The target is a GNAT family N-acetyltransferase from Paenibacillaceae: MNVTDLVRHARLVQVTRETLPEVHAMWLEAADWMKSQGINQWIASQLTLEAVDYCYSIGYMFIAKSDGESIGTFFLVKAEPDLWGDEGNQADCAYLHRLVVKRAYAGLGLGYRLLDLAAERLREQNLQVFRLDCMADSPKLNELYRKAGFTFRRRVDGDGWSANLYEKPLN

The starting binder is a nanobody: QVQLQESGGGLVQPGGSLRLSCAASGFNYPITEMRWYRQAPGEEREFVAFIRGATGETNYADSVKGRFTISRDNGKNTLYLQMNSLKPEDTAVYFCVAFVGYDAASWGQGTQVTVSS

Predicted starting complex, target first:
């Protein structure tokens, strides 16, 4: 199977308690890679199995698989007032976090494919708006989201961090 | 940098009570959830209770339900665990953890609770 078929055959599998360690491993790989590139975004010591379990308990986690191979992961929540304020409680919105493509499959357009799979899942649930964020000084993620059809909403700043907020209509 | 400091542990007789505190400081985002965990010697770390930042919703492990109460102050930066009707099996090091966004932003160093006659 060629690389193009790997991307095309990708499908979502919803995470269960038995597969949480697999998600945890993907988070740690991503954090280690970011550290090796000088990107101080994900702190590996904070990416504990308990943090994965917390996200599992409050949201919907997915592993993307292609022909039996796990290639990436993300999770979705339906409310996010802590970052989005009152807008974060609007009905019919979902928020994507922890988008990871395994390093073995990097550079193949899988980031776009995972975003498409997430959008398809949200349309099946009759949701209207797909939201996400990334660090304002992460040019690859900002470019990925703009090219994926997300529109910048605003920047939010905190002590030692910043986030660009994006959204895309699902209809 | 988020920092957590537990206090209030000690030695208590069976049937007694203790109140644990966890002071949180140095966080950039609102704390989205706080939890207590405990670990007895030679055992895995065990969930005890959580309280959600936005709603105040609480949840308890079955082993402590009805005896322990998790709460936090009006400033929302200090977490409490009121432990009543203590039993020898409650003996453990108790840890608090704060979740900021979707990370376990900090773990405390733990406070020892010993229930013994």
């Amino acid at each position: 199977m060629n690389v193009t078929d790997l991307v095309r055959h990708a499908r979502l599998v919803q995470v269960t308690r038995e597969t949480l360690p697999e998600v945890h491993a993907m988070w740690l790989e991503a954090a280690d890679w970011m550290k090796s590139q000088g990107i101080n975004q994900w702190i590996a010591s904070q990416l504990t199995l308990e943090a994965v379990d917390y996200c599992y308990s409050i949201g919907y986690m997915f592993i993307a698989k292609s022909d039996g191979e796990s290639i990436g992961t993300f999770f979705l929540v339906k409310a996010e007032p802590d970052l989005w304020g009152d807008e974060g409680n609007q009905a019919d919105c979902a928020y994507l976090h922890r988008l990871v493509v395994k390093r073995a499959y990097a550079g193949l357009g899988l980031g776009y494919r995972l975003l498409d799979l997430a959008a398809e899942r949200l349309r099946e649930q009759n949701l209207q708006v797909f939201r996400l964020d990334c660090m304002a000084d992460s040019p690859k993620l900002n470019e990925l989201y703009r090219k994926a059809g997300f529109t910048f909403r605003r920047r939010v700043d905190g002590d030692g961090w910043s986030a660009n907020l994006y959204e895309k209509p699902l209809n | 940098q988020v920092q957590l400091q537990e206090s209030g542990g000690g030695l208590v007789q069976p049937g007694g009570s203790l109140r644990l505190s966890c002071a949180a400081s140095g966080f950039n985002y609102p704390i989205t959830e706080m939890r207590w965990y405990r670990q007895a010697p030679g055992e895995e770390r065990e969930f005890v209770a959580f309280i959600r930042g936005a709603t105040g919703e609480t949840n308890y492990a079955d082993s402590v339900k009805g005896r322990f109460t998790i709460s936090r102050d009006n400033g929302k930066n200090t977490l409490y665990l009121q432990m009543n009707s203590l039993k020898p099996e409650d003996t453990a090091v108790y840890f608090c953890v704060a979740f900021v966004g979707y990370d376990a932003a900090s773990w405390g160093q733990g406070t020892q609770v010993t229930v013994s006659s």

Residues are numbered sequentially along each chain, without an antibody numbering scheme. Every complex described here is a model, and every outcome is a prediction drawn from those models rather than a measurement.

At the start, the binder's CDR3 lies against the target helix bearing Glu50, Ala51 and Tyr54, with binder Tyr102 reaching the target's Phe75 and His97. CDR1 spans the target's Tyr54, Asp82 and Trp161. Each trial mutates the template, meaning the best design so far, and is judged against it.

What does G101N+A104S do to the starting design? Binder Gly101 grazes target Tyr54, and Ala104 shares a backbone hydrogen bond with target Gln46. Predicted binding is weaker. The model cannot place the variant reliably, so contacts offer no explanation.

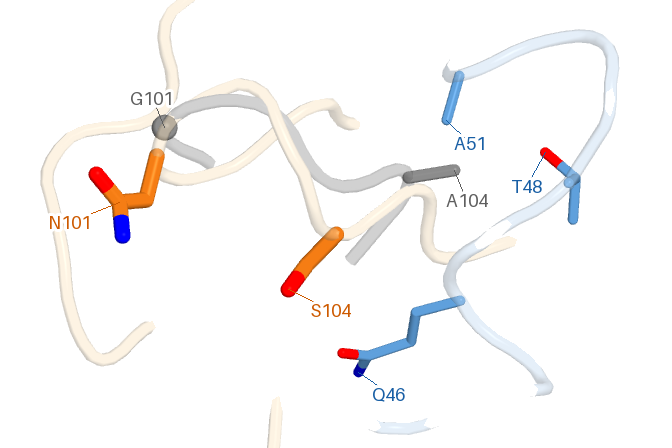
G101N+A104S laid onto the template's pose near target Gln46, Thr48 and Ala51, with old side chains gray, new ones orange and target residues blue. The close-ups each come from a single predicted structure, whose polar contacts are dashed; only those that persist from model to model count as bonds in the text.

How about Y102P+A104S? Besides Ala104, this replaces binder Tyr102, which nestles among the target's Cys55, Ile58, Phe75 and His97 and hydrogen-bonds to its Glu80. The variant is far less likely to bind, by the model. No dependable pose emerges, but proline presumably cannot fill the tyrosine's space.

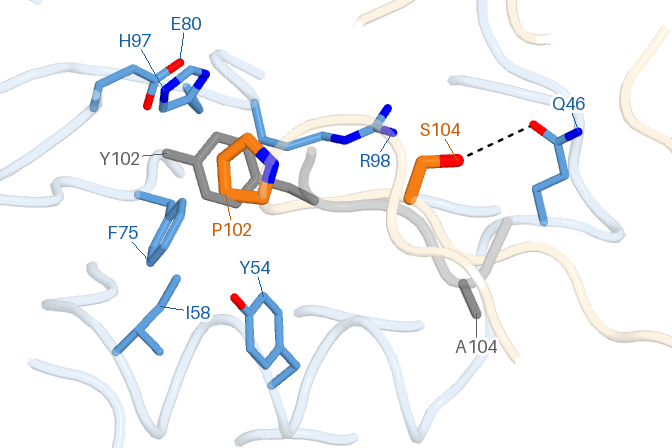
Y102P+A104S with target Gln46, Ile58, Phe75, Glu80 and His97.

What happens with Y29G+T32H in CDR1? Binder Tyr29 rests on target Trp161, and Thr32 hydrogen-bonds to target Tyr54. Predicted affinity is higher, and this becomes the template. Gly29 makes a backbone hydrogen bond to target Trp161, which binder Pro30 now touches too, while His32 and the binder's Ala54 meet target Asp82. Shedding the tyrosine may let the loop settle closer, though either mutation could be responsible.

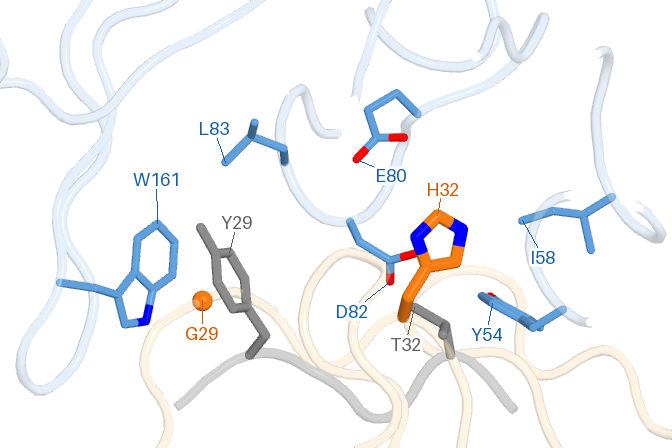
Y29G+T32H with target Tyr54, Asp82 and Trp161.

Where does G29A+T55I lead? Binder Gly29 holds that new bond to target Trp161, and Thr55 in CDR2 brushes target Pro81. The result is a poorer predicted binder. Ala29 loses the bond, Ile55 finds no lasting partner, and binder Ala54 stops nestling against target Pro81 and Asp82. Even a methyl group may crowd position 29.

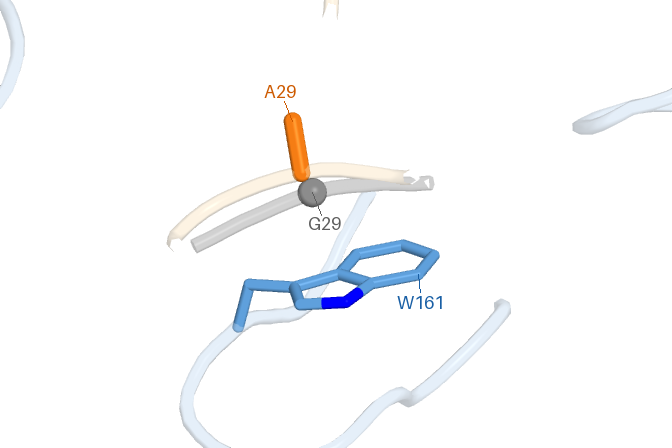
G29A beside target Trp161.

How does P30R+F99M fare? Binder Pro30 sits against target Asp82 and Trp161, and Phe99 against target Tyr54. Predicted binding weakens. Met99 keeps its contact, and Arg30 forms a salt bridge with target Asp82, but it leaves Trp161, and binder Ala54 loses its grip. The charge pair seems a poor trade for proline's compact fit.

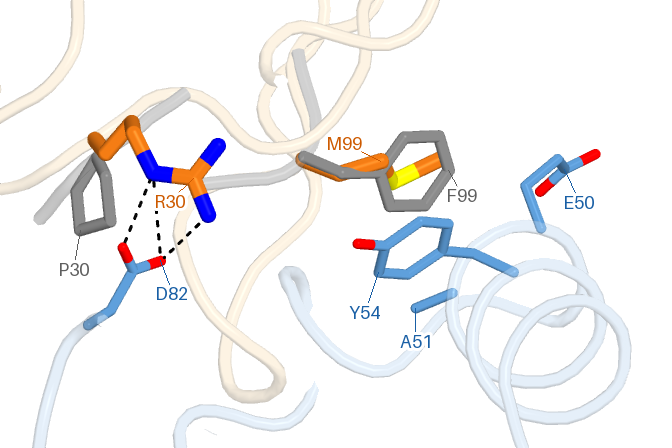
P30R+F99M near target Tyr54 and Asp82, with the old binder laid onto the new pose.

What comes of H32T+D103P? Binder His32 touches target Asp82, while Asp103 touches target Gln46 and pairs with Arg98. Predicted affinity is lower. Thr32 regains its bond to target Tyr54, and Pro103 meets the target's Trp27, Ala51, Tyr54 and Cys55. However, the salt bridge goes and binder Tyr102 loses some contacts, perhaps because proline bends the loop.

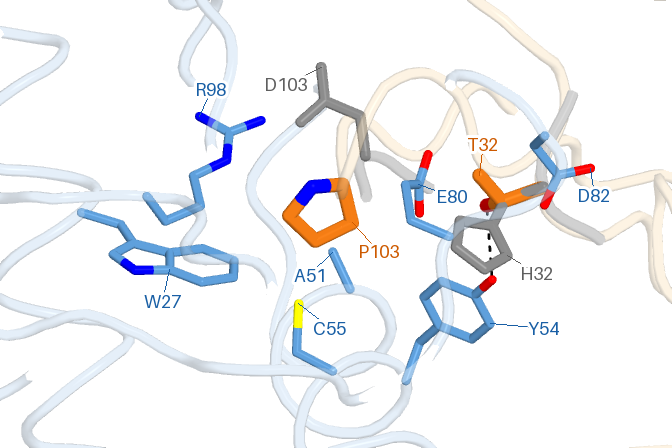
H32T+D103P with target Trp27, Tyr54, Asp82 and Arg98.

And D103G+A104I? This also replaces binder Asp103, along with Ala104, which touches target Ala51 and bonds to the Gln46 backbone. The model makes this variant more likely to bind, so both mutations stay. Gly103 only skims the target, Ile104 leans on target Gln46, and binder His32 gains a hydrogen bond to target Asp82. The Arg98 salt bridge appears dispensable, possibly offset by a more pliable loop and a larger nonpolar side chain.

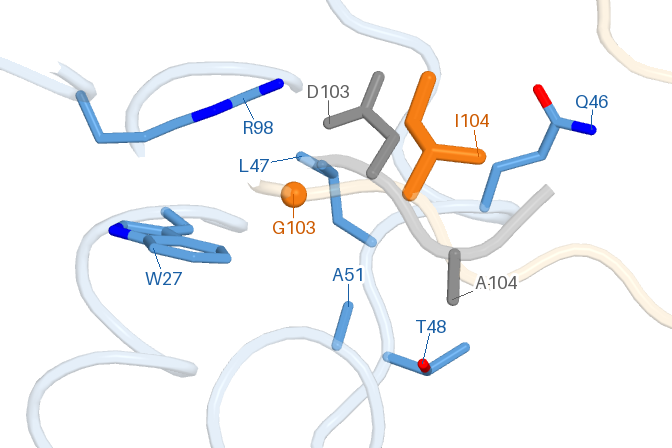
D103G+A104I with target Trp27, Gln46, Ala51 and Arg98.

What is the effect of N28T+Y102K+A105L? Binder Asn28 lightly touches target Gln41 and Trp161, Tyr102 fills the pocket by target Phe75 and His97, and Ala105 contacts target Ala51. Predicted binding is stronger, and all three carry forward. Lys102 keeps much of the packing and forms salt bridges with target Glu80 and Asp82. Leu105 covers target Glu50 and Ala51, while Thr28 stays peripheral. Lysine's greasy stem and charged tip plausibly suit a pocket with an acidic rim, although its share is not isolated.

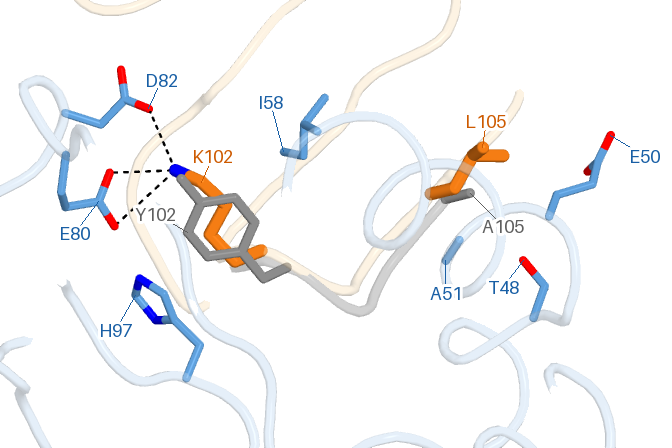
Y102K+A105L with target Glu50, Ala51, Glu80, Asp82 and His97.

What about E33Y+R52G+I104L? Binder Glu33 hydrogen-bonds to target Tyr54, Arg52 grazes the same ring, and Ile104 lies on target Gln46. Predicted affinity falls steeply. With no trustworthy pose, the cause remains unclear.

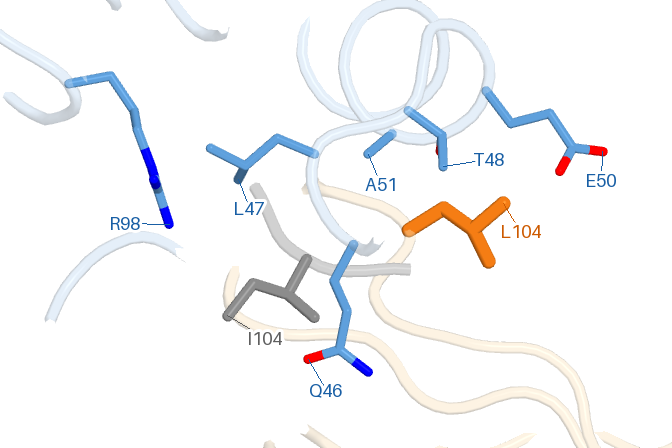
I104L laid onto the template's pose, near target Gln46, Leu47 and Ala51.

How does T28N+G103P turn out? Binder Thr28 just reaches target Trp161, and Gly103 skirts the target's Trp27, Ala51 and Arg98. By the model, binding is less likely. Asn28 remains marginal. Pro103 presses on target Tyr54 and Cys55, but binder Gly101 loses its backbone bond to target Arg98 and Lys102 leaves target Ile58. Again, proline seems to gain contacts at its neighbours' expense.

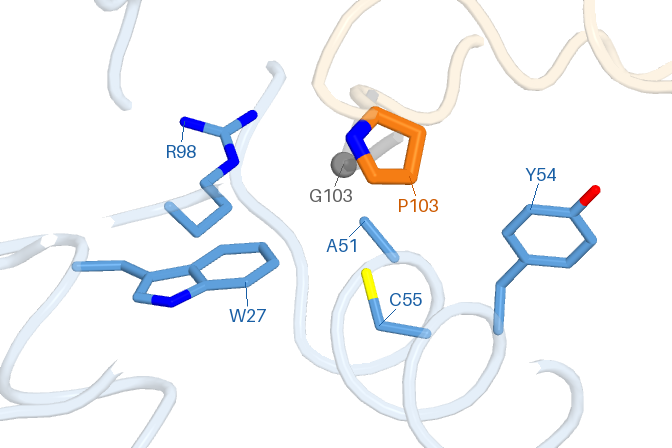
G103P with target Trp27, Tyr54, Cys55 and Arg98.

What does G29Y+I104S bring? Binder Gly29 bonds to target Trp161, and Ile104 rests on target Gln46. The variant is a poorer predicted binder. Tyr29 hydrogen-bonds to target Asp133 and Ser104 to target Arg98, but the old contacts vanish, as does binder His32's bond to target Asp82. The new polar links apparently do not repay those losses.

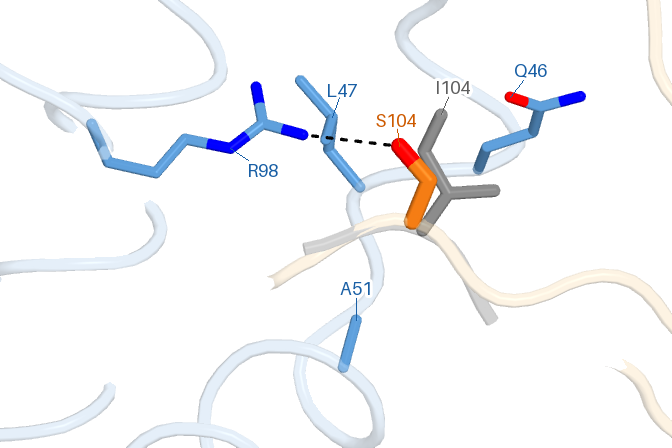
I104S with target Gln46, Leu47, Ala51 and Arg98.

What follows from F27L+G101N? Binder Phe27 brushes the target's Asp159 to Trp161, and the Gly101 backbone bonds to target Arg98. Predicted affinity rises, making this the template. Both new residues keep their predecessors' contacts, while binder Phe99 extends onto target Cys55 and Ile58, which suggests an indirect benefit. G101N fared differently in the first trial, so its partner mutation or background probably matters.

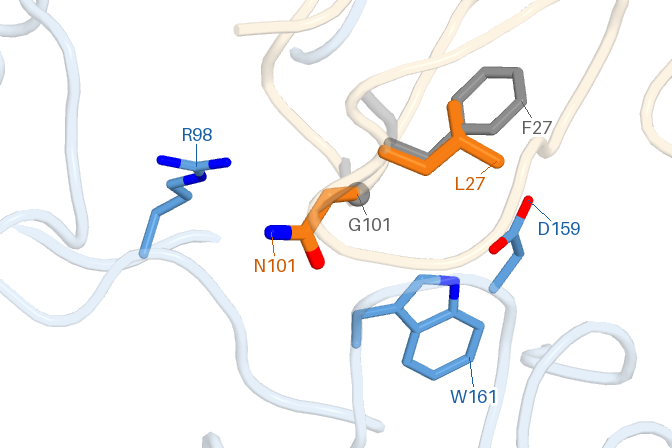
F27L+G101N with target Arg98, Asp159 and Trp161.

What happens under G29E+P30I? Binder Gly29 and Pro30 together hold target Trp161, and the proline also touches target Asp82 and Leu83. Predicted binding is much weaker, and the model settles on no clear pose. The glycine and proline may shape a turn that larger residues cannot reproduce.

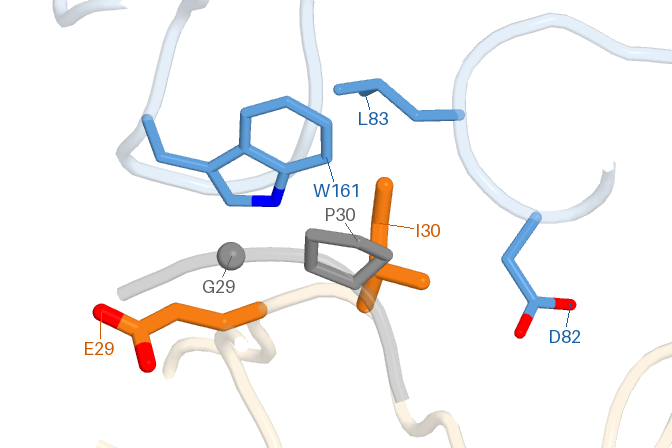
G29E+P30I with target Asp82, Leu83 and Trp161.

How does L27F+G29Y+K102R compare? Binder Leu27 skims target Trp161, Gly29 bonds to it, and Lys102 occupies the pocket, paired with target Glu80. This is a far poorer predicted binder. Phe27 and Tyr29 make only glancing contact. Arg102 pairs with target Asp133 instead and leaves Ile58, Phe75 and Val77. Positive charge alone seems insufficient here, though the CDR1 mutations may share the blame.

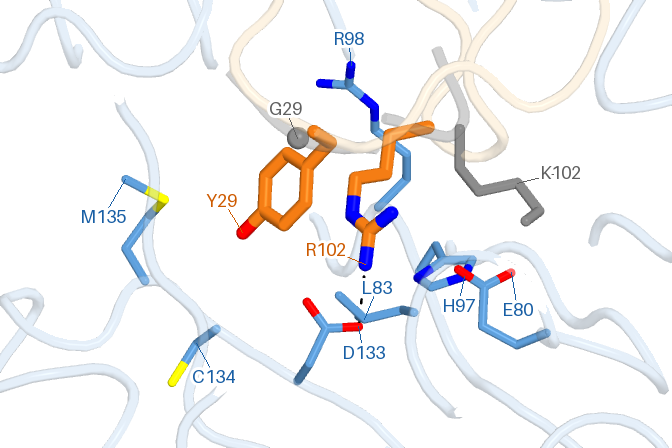
K102R+G29Y with target Glu80, His97, Asp133 and Met135.

And what of E33W+K102L? Binder Glu33 bonds to target Tyr54, and Lys102 combines pocket packing with its bridge to target Glu80. Predicted affinity drops. Trp33 both bonds to and lies against target Tyr54. Leu102 retains target Phe75 and His97 but loses Ile58, Val77 and the salt bridge, so it probably lacks the reach and charge this site favors.

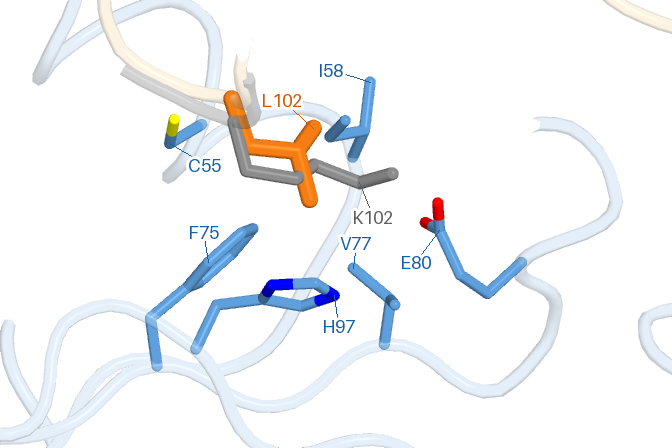
K102L with target Ile58, Phe75, Val77, Glu80 and His97.

What does E33D+R35F do? Binder Glu33 hydrogen-bonds to target Tyr54, which Arg35 only brushes. The variant is more likely to bind, by the model, and takes over as template. Asp33 keeps the bond and adds close contact, and Phe35 also settles against target Tyr54. A shorter acid beside an aromatic ring probably encloses the tyrosine more snugly.

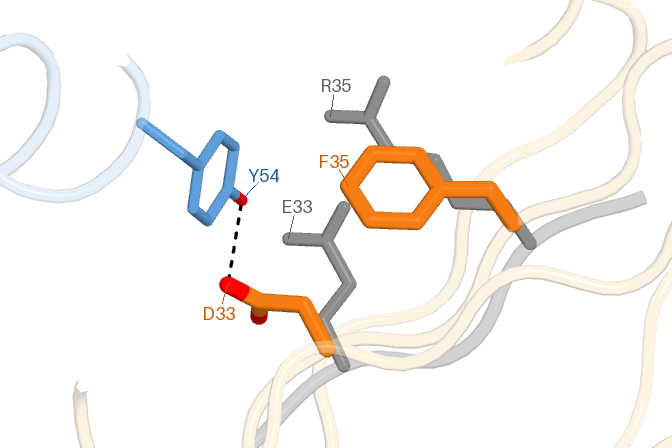
E33D+R35F around target Tyr54.

How does H32K+S106L perform? Binder His32 hydrogen-bonds to target Asp82, and Ser106 grazes target Gln46. Predicted binding is weaker. Leu106 leans on target Gln46, and Lys32 bridges to target Glu80 and Asp82, but binder Lys102 shifts toward target Asp133, away from Phe75 and Val77. The two lysines may compete for one acidic patch.

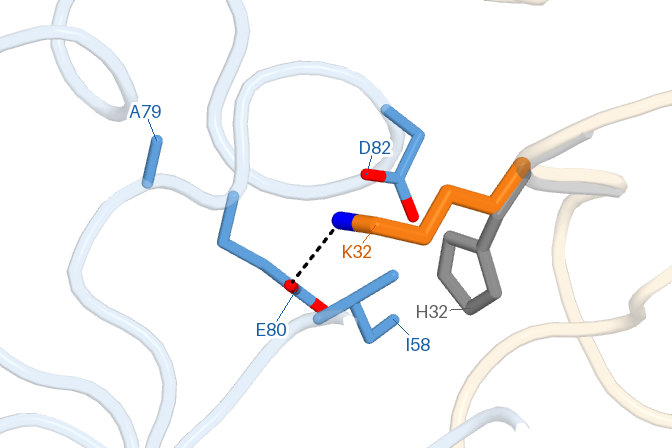
H32K with target Ile58, Glu80 and Asp82.

What results from L27F+G29Y+I104S? Binder Leu27 and Gly29 sit by target Trp161, and Ile104 on target Gln46. Predicted affinity is much lower. Phe27 touches target Gly160, Tyr29 reaches target Asp133, Met135 and Trp161, and Ser104 bonds to target Arg98. Meanwhile binder Pro30 leaves target Asp82, and binder Gln1 and Val2 release target Gln46. Bulk in CDR1 may displace the binder, and serine may give up useful packing.

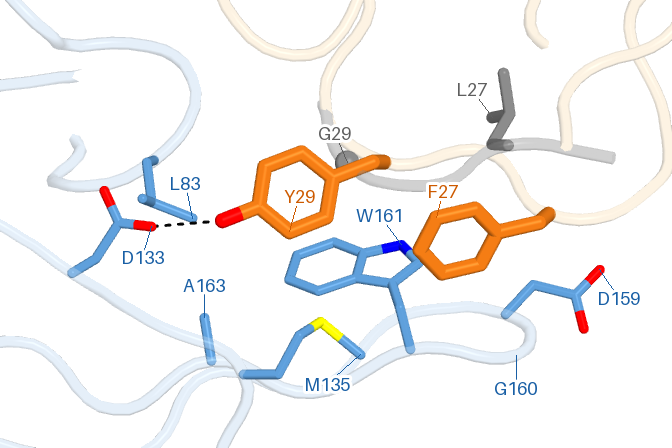
G29Y+L27F with target Asp133, Met135, Gly160 and Trp161.

The best design overall is the template that E33D+R35F produced. It combines F27L+N28T+Y29G+T32H+E33D+R35F+G101N+Y102K+D103G+A104I+A105L, has a confidently modelled interface, and is a far better predicted binder than the start.

Its sequence is: QVQLQESGGGLVQPGGSLRLSCAASGLTGPIHDMFWYRQAPGEEREFVAFIRGATGETNYADSVKGRFTISRDNGKNTLYLQMNSLKPEDTAVYFCVAFVNKGILSWGQGTQVTVSS

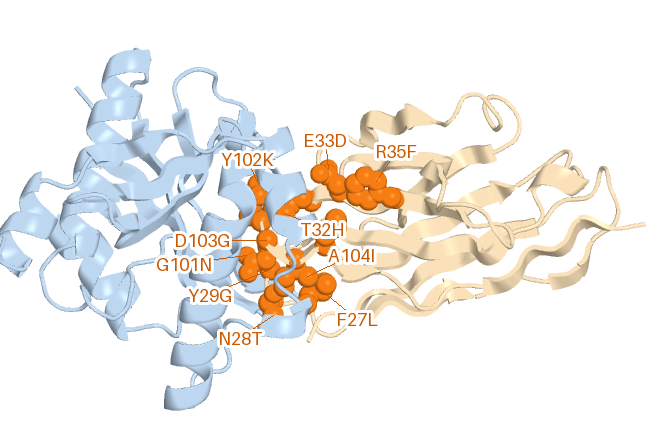
The whole final complex, with the target pale blue, the binder pale orange and side chains that differ from the start as orange spheres.

What does this target want from a binder? Mutations always came in groups, so single-position preferences are inferences. The predictions favor lysine at binder position 102, its stem against target Phe75, Val77 and His97 and its tip at Glu80, with glycine beside it at 103. They favor surrounding target Tyr54 with a short acid at 33 and aromatic rings at 35 and 99, and covering target Gln46, Glu50 and Ala51 with branched nonpolar residues at 104 and 105. In CDR1, they favor Gly29 and Pro30 against target Trp161, and His32 bonded to target Asp82.

They disfavor any of the side chains tried at binder position 29, replacing Pro30, proline at 102 or 103, serine at 104, and extra positive charge at 30 or 32. A new salt bridge or hydrogen bond tends not to help predicted binding when it comes at the cost of established contacts.